# Designing a minibinder for SsrA-binding protein

The target is SsrA-binding protein from Anaplasmataceae, a partner of the tmRNA that rescues stalled bacterial ribosomes. Its site combines an exposed strand edge, hydrophobic patches and a rim rich in lysine and arginine.

Target sequence: MEIIVENRKAKFEYFILEEFEAGLVLLGSEVKSLRERKANISDAYVIERNMEMWLHNMHISEYKSATRTNHRPKRDRKLLLHKKEINKLIGQIKTTGITVIPLSVYFNNKGLAKTKIAIVKGKKLYDKRATIKQREWDREKRRISKNNF

Starting binder, 71 residues: MPEYDEDVEVVQELLSENGLEATEVIDESELEALIDENGSAFGIEVDGEIIYVLENEDGDVKAYVKPDEEQ

The predicted pose of the binder on its target:
């Protein structure tokens, strides 16, 4: 197993309820870019379209040595799952407070690209923490201006 | 002269690395059953068609395509 990319912030933002391995449908240029580890899943999530599961907002950089038209970096990518898993995910996506996200993308020992996806529930966050971070940033700006002494 | 195709190249590399020669044609219901039974699938899109690469229970990798354009 060769890990390409991980969503390291997921444990910080979510409770992980259940995990699944899914296959990916990719273009050849995307596979080549993944071999170079040029991907980002930090903002990616799973959506439902016509009873199919799709990975939305995954970024795969263009493959610079491609001899044909490259891929769009953020194109939606179809997920391959057991039918029973698809049915569960469709139900879960409709549940308030639940989302489905990729935790990692990897090649298995046969060279197949896979993603570990998870049903997750958001952790409670206080709006005051965002306000405190903004105030800290504002204080730092004022401190910098004063240091122009 | 054959034109270079990254999609075809990636499929051929994957098959060669796993000791395979070619893809098999199967109908959609058989493909869905294979994906459902094995669950370890990957796909490469070539010219709007998906070549499915499945790892079976014995750890063997095989590649499949659906027959020509059926709904």
């Amino acid at each position: 197993m060769e890990i390409i990319v991980e969503n390291r912030k997921a444990k910080f933002e979510y409770f992980i309820l259940e995990e699944f391995e899914a296959g990916l449908v990719l273009l050849g240029s995307e596979v080549k870019s993944l071999r170079e580890r040029k991907a980002n899943i930090s903002d990616a999530y799973v959506i439902e379209r016509n009873m199919e599961m799709w990975l939305h907002n995954m970024h795969i950089s263009e493959y610079k040595s491609a001899t044909r038209t490259n891929h769009r970096p953020k194109r939606d990518r179809k997920l391959l799952l057991h039918k029973k898993e698809i049915n569960k995910l469709i139900g879960q996506i409709k549940t308030t407070g639940i989302t489905v996200i990729p935790l990692s993308v990897y090649f298995n020992n046969k060279g197949l690209a896979k993603t570990k996806i998870a049903i997750v529930k958001g952790k409670k966050l206080y709006d005051k923490r965002a306000t405190i971070k903004q105030r800290e940033w504002d204080r730092e700006k004022r401190r910098i201006s004063k240091n122009n002494f | 002269m054959p034109e270079y195709d990254e999609d075809v190249e990636v499929v051929q590399e994957l098959l060669s690395e796993n000791g395979l020669e070619a893809t098999e044609v199967i109908d959609e219901s058989e493909l869905e059953a294979l994906i459902d039974e094995n669950g370890s699938a990957f796909g490469i899109e070539v010219d709007g068609e998906i070549i499915y690469v499945l790892e079976n229970e014995d750890g063997d990798v095989k590649a499949y395509v659906k027959p020509d354009e059926e709904q």

All structures and binding effects here are computed, not measured. Each variant swaps binder residues in the parent, the best design so far, and is compared with it.

## The first helix and the edge strand

Binder Glu13 forms a salt bridge with target Arg35, and Gly59's backbone hydrogen-bonds to target Lys110. How do Glu13 to Tyr and Gly59 to Gln affect the bound state?

It is predicted to be destabilised. Gln59 keeps the backbone bond, but Tyr13 finds no lasting partner. The lost bridge may matter, although the swaps are not separated.

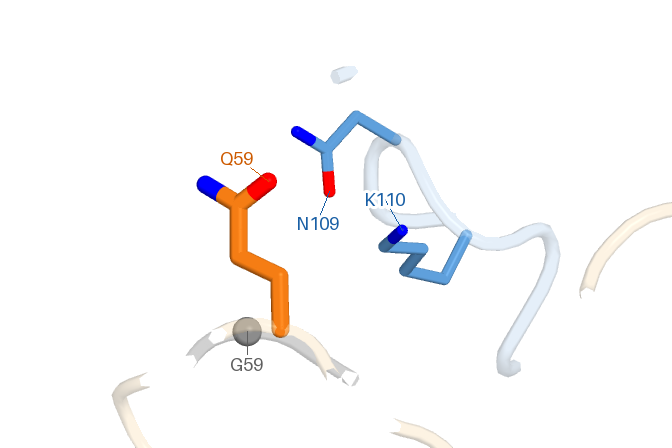
Gly59 to Gln near target Asn109 and Lys110, with the old side chain gray, the new one orange and target residues blue. The close-ups each come from a single predicted structure, whose polar contacts are dashed; a bond that most other predictions lack is treated as absent in the text.

Glu6 touches target Gly28, Lys32, Ala66 and Thr67. Glu45 pairs with target Leu26's backbone, touches Leu27 and bridges to Arg75. Is Glu6 to Asp with Glu45 to Ile a downgrade?

No, a predicted upgrade, and the new parent. Asp6 gains a salt bridge with target Lys32. Ile45 gives up the Arg75 bridge but keeps the pairing and rests on target Val25 and Leu27, a hydrophobic surface that plausibly suits it.

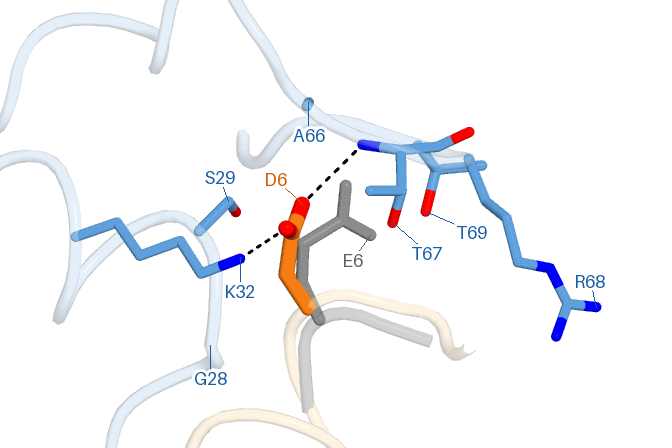
Glu6 to Asp beside target Gly28, Lys32 and Thr67.

Ala41 sits against target Leu80, its backbone bonded to Lys114. Is Ala41 to Glu better, worse or a tie?

Far worse, by prediction, and no reliable complex emerges. A larger, charged group probably fits poorly against the leucine.

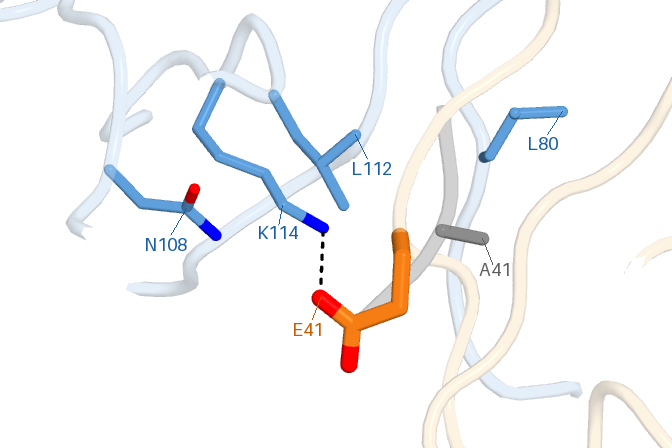
Ala41 to Glu near target Leu80 and Lys114.

Asp6 contacts target Gly28 and Thr67 and bridges to Lys32. Say we swap Asp6 to Glu: gain, loss or no real change?

No real change is predicted, so Asp6 stays. Glu6 loses the bridge but touches target Ala66 again. This reversal suggests that Ile45 supplied most of the earlier gain.

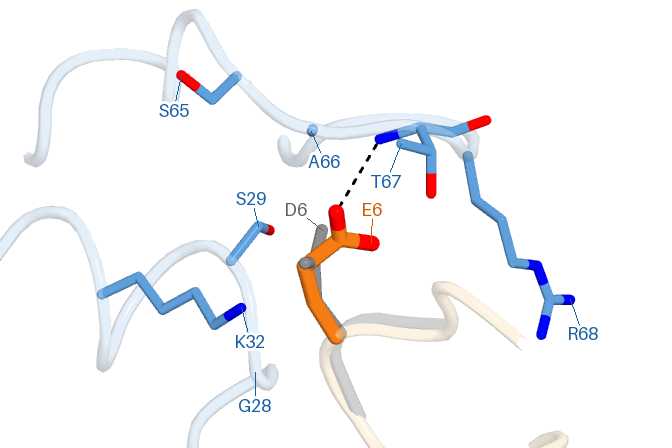
Asp6 to Glu beside target Lys32, Ala66 and Thr67.

Gly43 makes backbone hydrogen bonds with target Leu24 and Leu26. Does Gly43 to Ser improve, impair or maintain binding?

It is expected to impair binding severely, and the binder's placement becomes uncertain. Even serine may be too large where the strands meet.

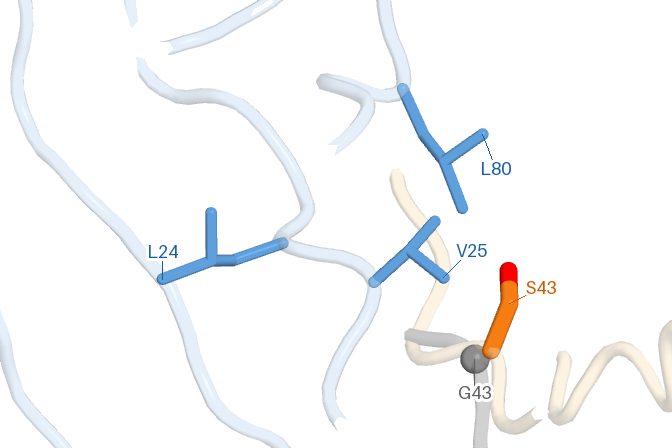
Gly43 to Ser near target Leu24, Val25 and Leu80.

Glu13, in the first helix, bridges to target Arg35. What does Glu13 to Trp do to the bound state?

It is essentially unaltered in the model, and Glu13 stays. Trp13 lies against target Arg35 and Gly111. Its broad ring may compensate for the charge pair, whereas tyrosine made no such contact.

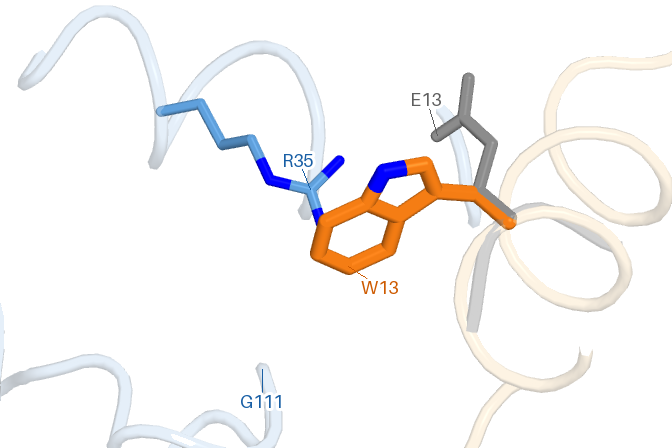
Glu13 to Trp beside target Arg35 and Gly111.

Loop residue Asp5 bridges to target Arg68, and Glu13 to target Arg35. Is Asp5 to Glu with Glu13 to Gln a downgrade?

Yes, a large predicted downgrade. Neither replacement holds a contact, and binder Tyr4 loses its backbone bond to target Thr67. Releasing both arginines with nothing in return may explain it.

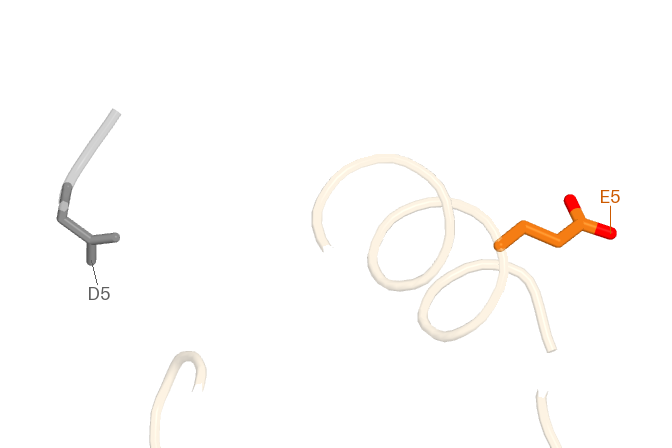
Asp5 to Glu, with the old binder laid onto the new pose and no target residue close enough to draw.

## A binder loop and the target's hairpin

Leu20 lies in a loop with no lasting target contact. Is Leu20 to Ile better, worse or a tie?

Better, as computed, and it becomes the parent. Ile20 also stays clear of the target, and binder Asp36 loses a backbone bond to target His82. The contacts do not explain the gain.

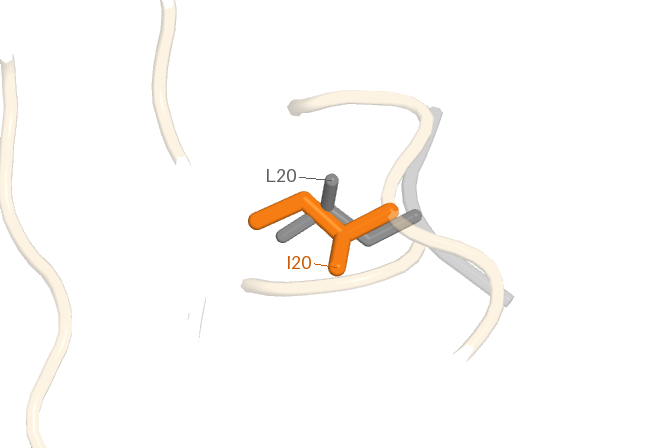
Leu20 to Ile, with no target residue close enough to draw.

Glu55, on the second strand, hydrogen-bonds to target Asn108 and leans on Lys110. Would Glu55 to Ala bring a gain, a loss or no real change?

A large predicted loss, with no dependable binding arrangement. Alanine offers neither the hydrogen bond nor a negative charge near the lysine.

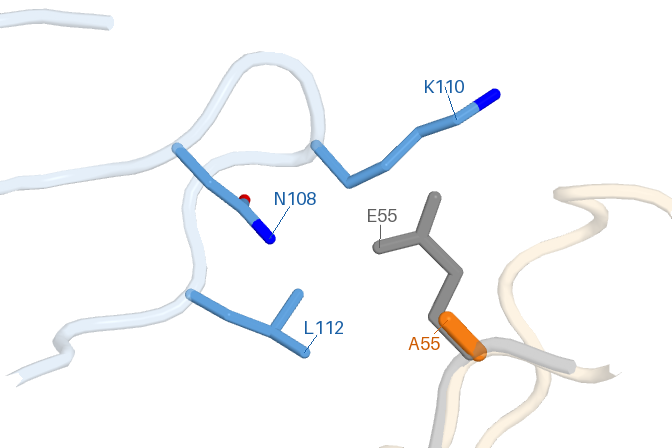
Glu55 to Ala, laid onto the parent's pose near target Asn108 and Lys110.

Leu14, in the first helix, rests on target Gly111. Should Leu14 to Tyr improve, impair or maintain binding?

It is predicted to impair binding greatly. Tyr14 bonds to target Gly111's backbone and reaches Leu112, but binder Asn18 loses its bond to target Lys110. The ring may displace the helix, so added contacts need not help.

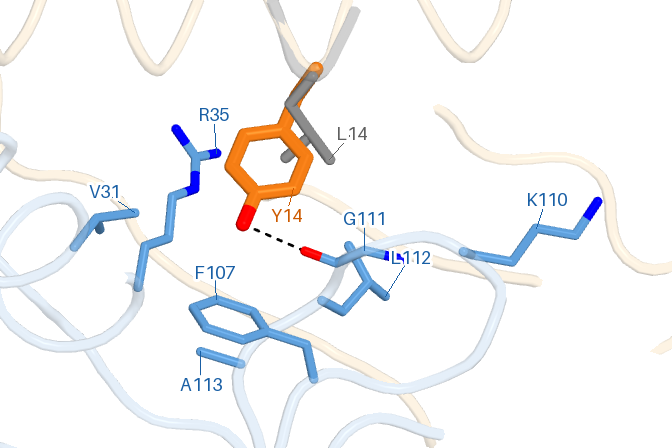
Leu14 to Tyr near target Lys110, Gly111 and Leu112.

Glu55 engages target Asn108 and Lys110. How does Glu55 to Trp affect the bound state?

It is strongly destabilised in the model, which finds no convincing pose. Bulk apparently cannot replace the carboxylate.

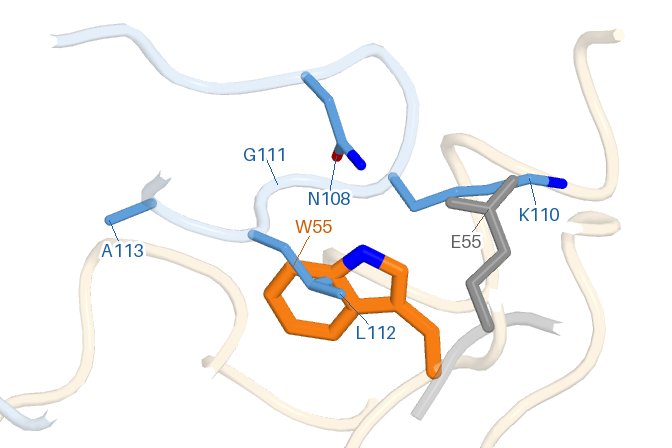
Glu55 to Trp, laid onto the parent's pose near target Asn108, Lys110 and Leu112.

Ile44 only grazes target Leu26 and Gly28, while Glu55 holds target Asn108 and Lys110. Is Ile44 to Val with Glu55 to Met a downgrade?

Yes, a steep predicted downgrade, with the docking unresolved. The single swaps at 55 make losing glutamate the likelier cause, though Val44 is not tested alone.

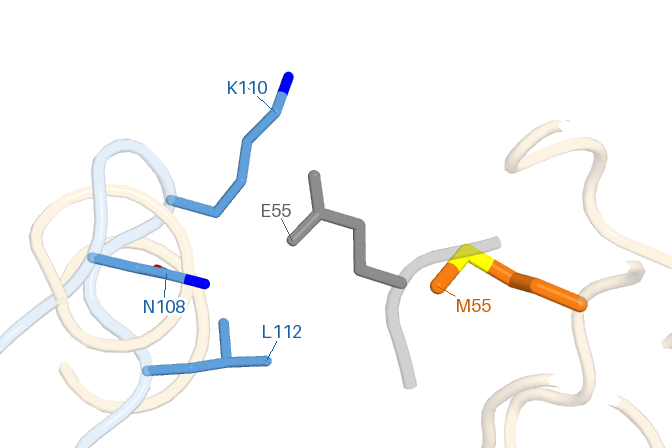
Glu55 to Met, laid onto the parent's pose near target Asn108, Lys110 and Leu112.

## The binder's sheet and flanking helices

Tyr52, on the second strand, covers target Leu80. Is Tyr52 to Ile better, worse or a tie?

Worse, by prediction. Ile52 hardly reaches that leucine, and binder Ile45 loses packing against target Leu26. The ring's reach seems useful here.

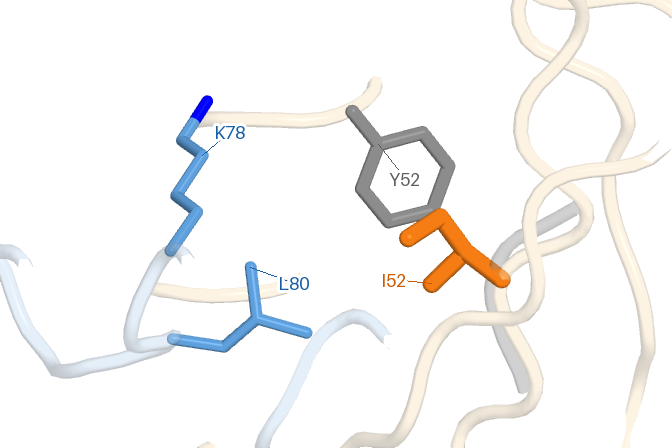
Tyr52 to Ile near target Lys78 and Leu80.

Loop residue Ile26 has no lasting target contact, while Val53 touches target Leu112. Do Ile26 to Val and Val53 to Phe bring a gain, a loss or no real change?

A predicted gain, and both swaps carry forward. Val26 remains out of contact, and Phe53 lies on target Leu112. Fuller coverage of that leucine is plausible, but neither swap is isolated.

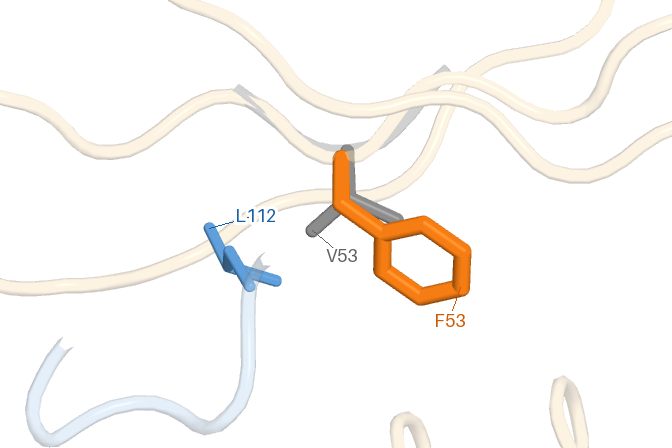
Val53 to Phe beside target Leu112.

Val10 nestles against target Gly28, Val31 and Lys32, and Glu55 bonds to target Asn108. Does Val10 to His with Glu55 to Gln improve, impair or maintain binding?

It is expected to impair binding badly. His10 retains only Val31, while binder Asp6 loses its bonds to target Thr67 and Glu13 its bridge to target Arg35. Gln55 keeps the Asn108 bond but lacks the charge. A shifted helix, the missing charge or both could be responsible.

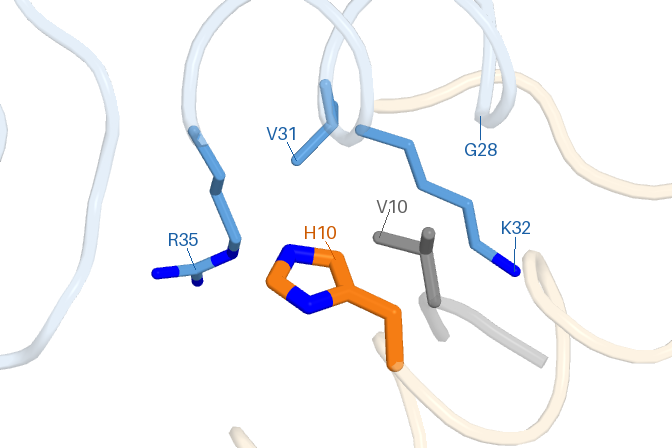
Val10 to His near target Gly28, Val31, Lys32 and Arg35.

Gly39, on the edge strand, bonds through its backbone to target His82. What does Gly39 to Val do to the bound state?

It is predicted to be stabilised, making this the parent. Val39 merely brushes target Glu21 and Lys114, and binder Ile35's backbone now bonds to His82. Valine's preference for strands may steady this segment.

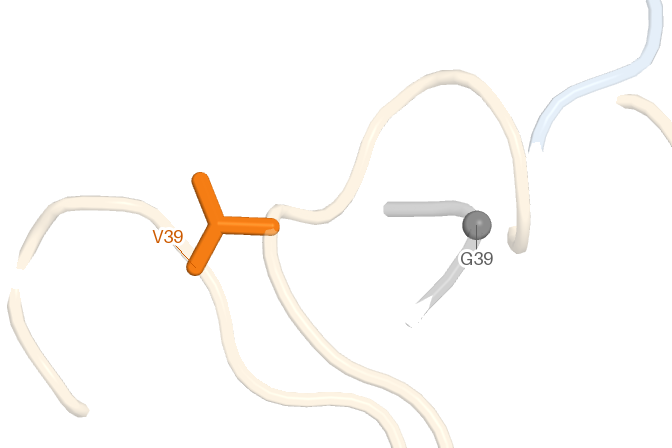
Gly39 to Val, with the old binder laid onto the new pose and no target residue close enough to draw.

Phe42 fits among target Leu24, Leu26, Leu112 and Ala113, and Val61 touches target Lys110. Is Phe42 to Trp with Val61 to Glu a downgrade?

Yes, a large one, as computed. Trp42 contacts only target Leu112 and Lys114. Glu61 still touches Lys110, but binder Glu55 loses its contacts. Tryptophan may overfill the pocket, or the added acid may disturb Glu55.

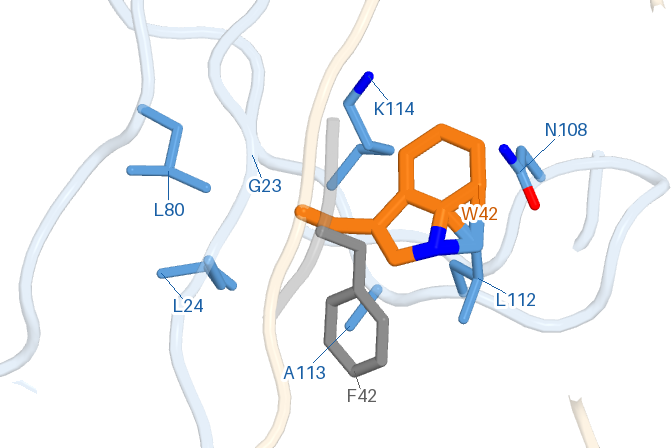
Phe42 to Trp among target Leu24, Leu112, Ala113 and Lys114.

Ala33, in the second helix, has no lasting target contact, and Ile44 skims target Leu26 and Val31. Is Ala33 to Glu with Ile44 to Leu better, worse or a tie?

A predicted tie, so the parent stays. Glu33 finds no partner, and Leu44 meets target Leu27 without evident benefit.

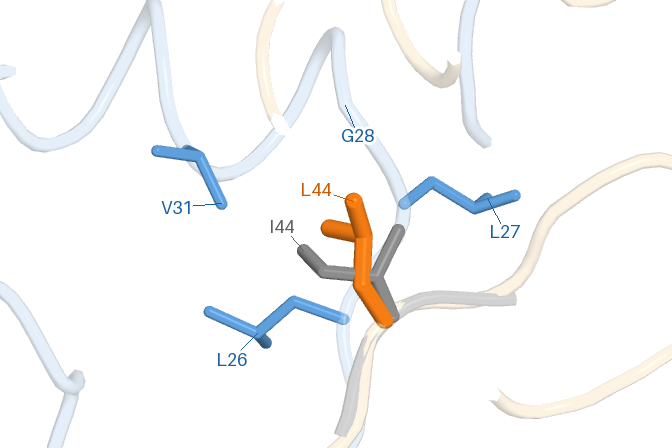
Ile44 to Leu near target Leu26, Leu27 and Val31.

## The whole interface

The best design carries Glu6 to Asp, Leu20 to Ile, Ile26 to Val, Gly39 to Val, Glu45 to Ile and Val53 to Phe. It is predicted to bind far better than the start, with a confidently modelled interface.

Final sequence: MPEYDDDVEVVQELLSENGIEATEVVDESELEALIDENVSAFGIIVDGEIIYFLENEDGDVKAYVKPDEEQ

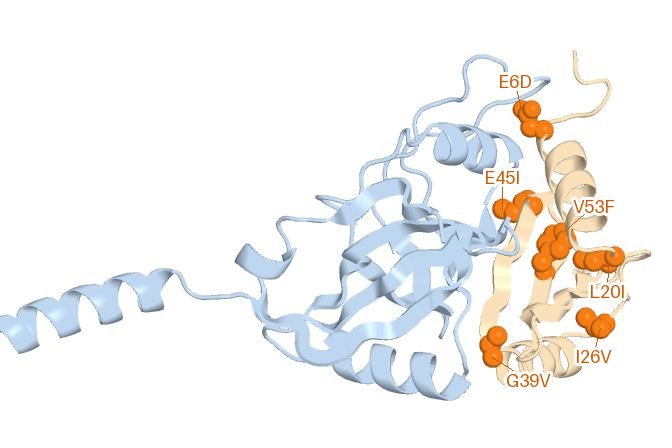
The final complex, with the target pale blue, the binder pale orange and side chains that differ from the start as orange spheres.

The predictions favor a binder strand paired with target Leu24 and Leu26, with glycine at 43 and alanine at 41. Around it, they favor hydrophobic cover: Phe42 in its pocket, Ile45 over target Val25 and Leu27, Tyr52 over target Leu80 and probably Phe53 on target Leu112. Binder Val39 and Ile20 are also preferred, for less clear reasons.

At the rim, they favor Glu55 against target Asn108 and Lys110, and acids facing target Lys32 and Arg68. Binder position 6 accepts Asp or Glu, and position 13 accepts Glu or Trp against target Arg35. Aliphatic Val10 and Leu14 appear to seat the helix.

They discourage replacing Glu55, enlarging 41 or 43, shortening Tyr52, and putting a bulky ring at 14. Larger rings at 10 and 42 are also suspect, though tested only alongside other swaps.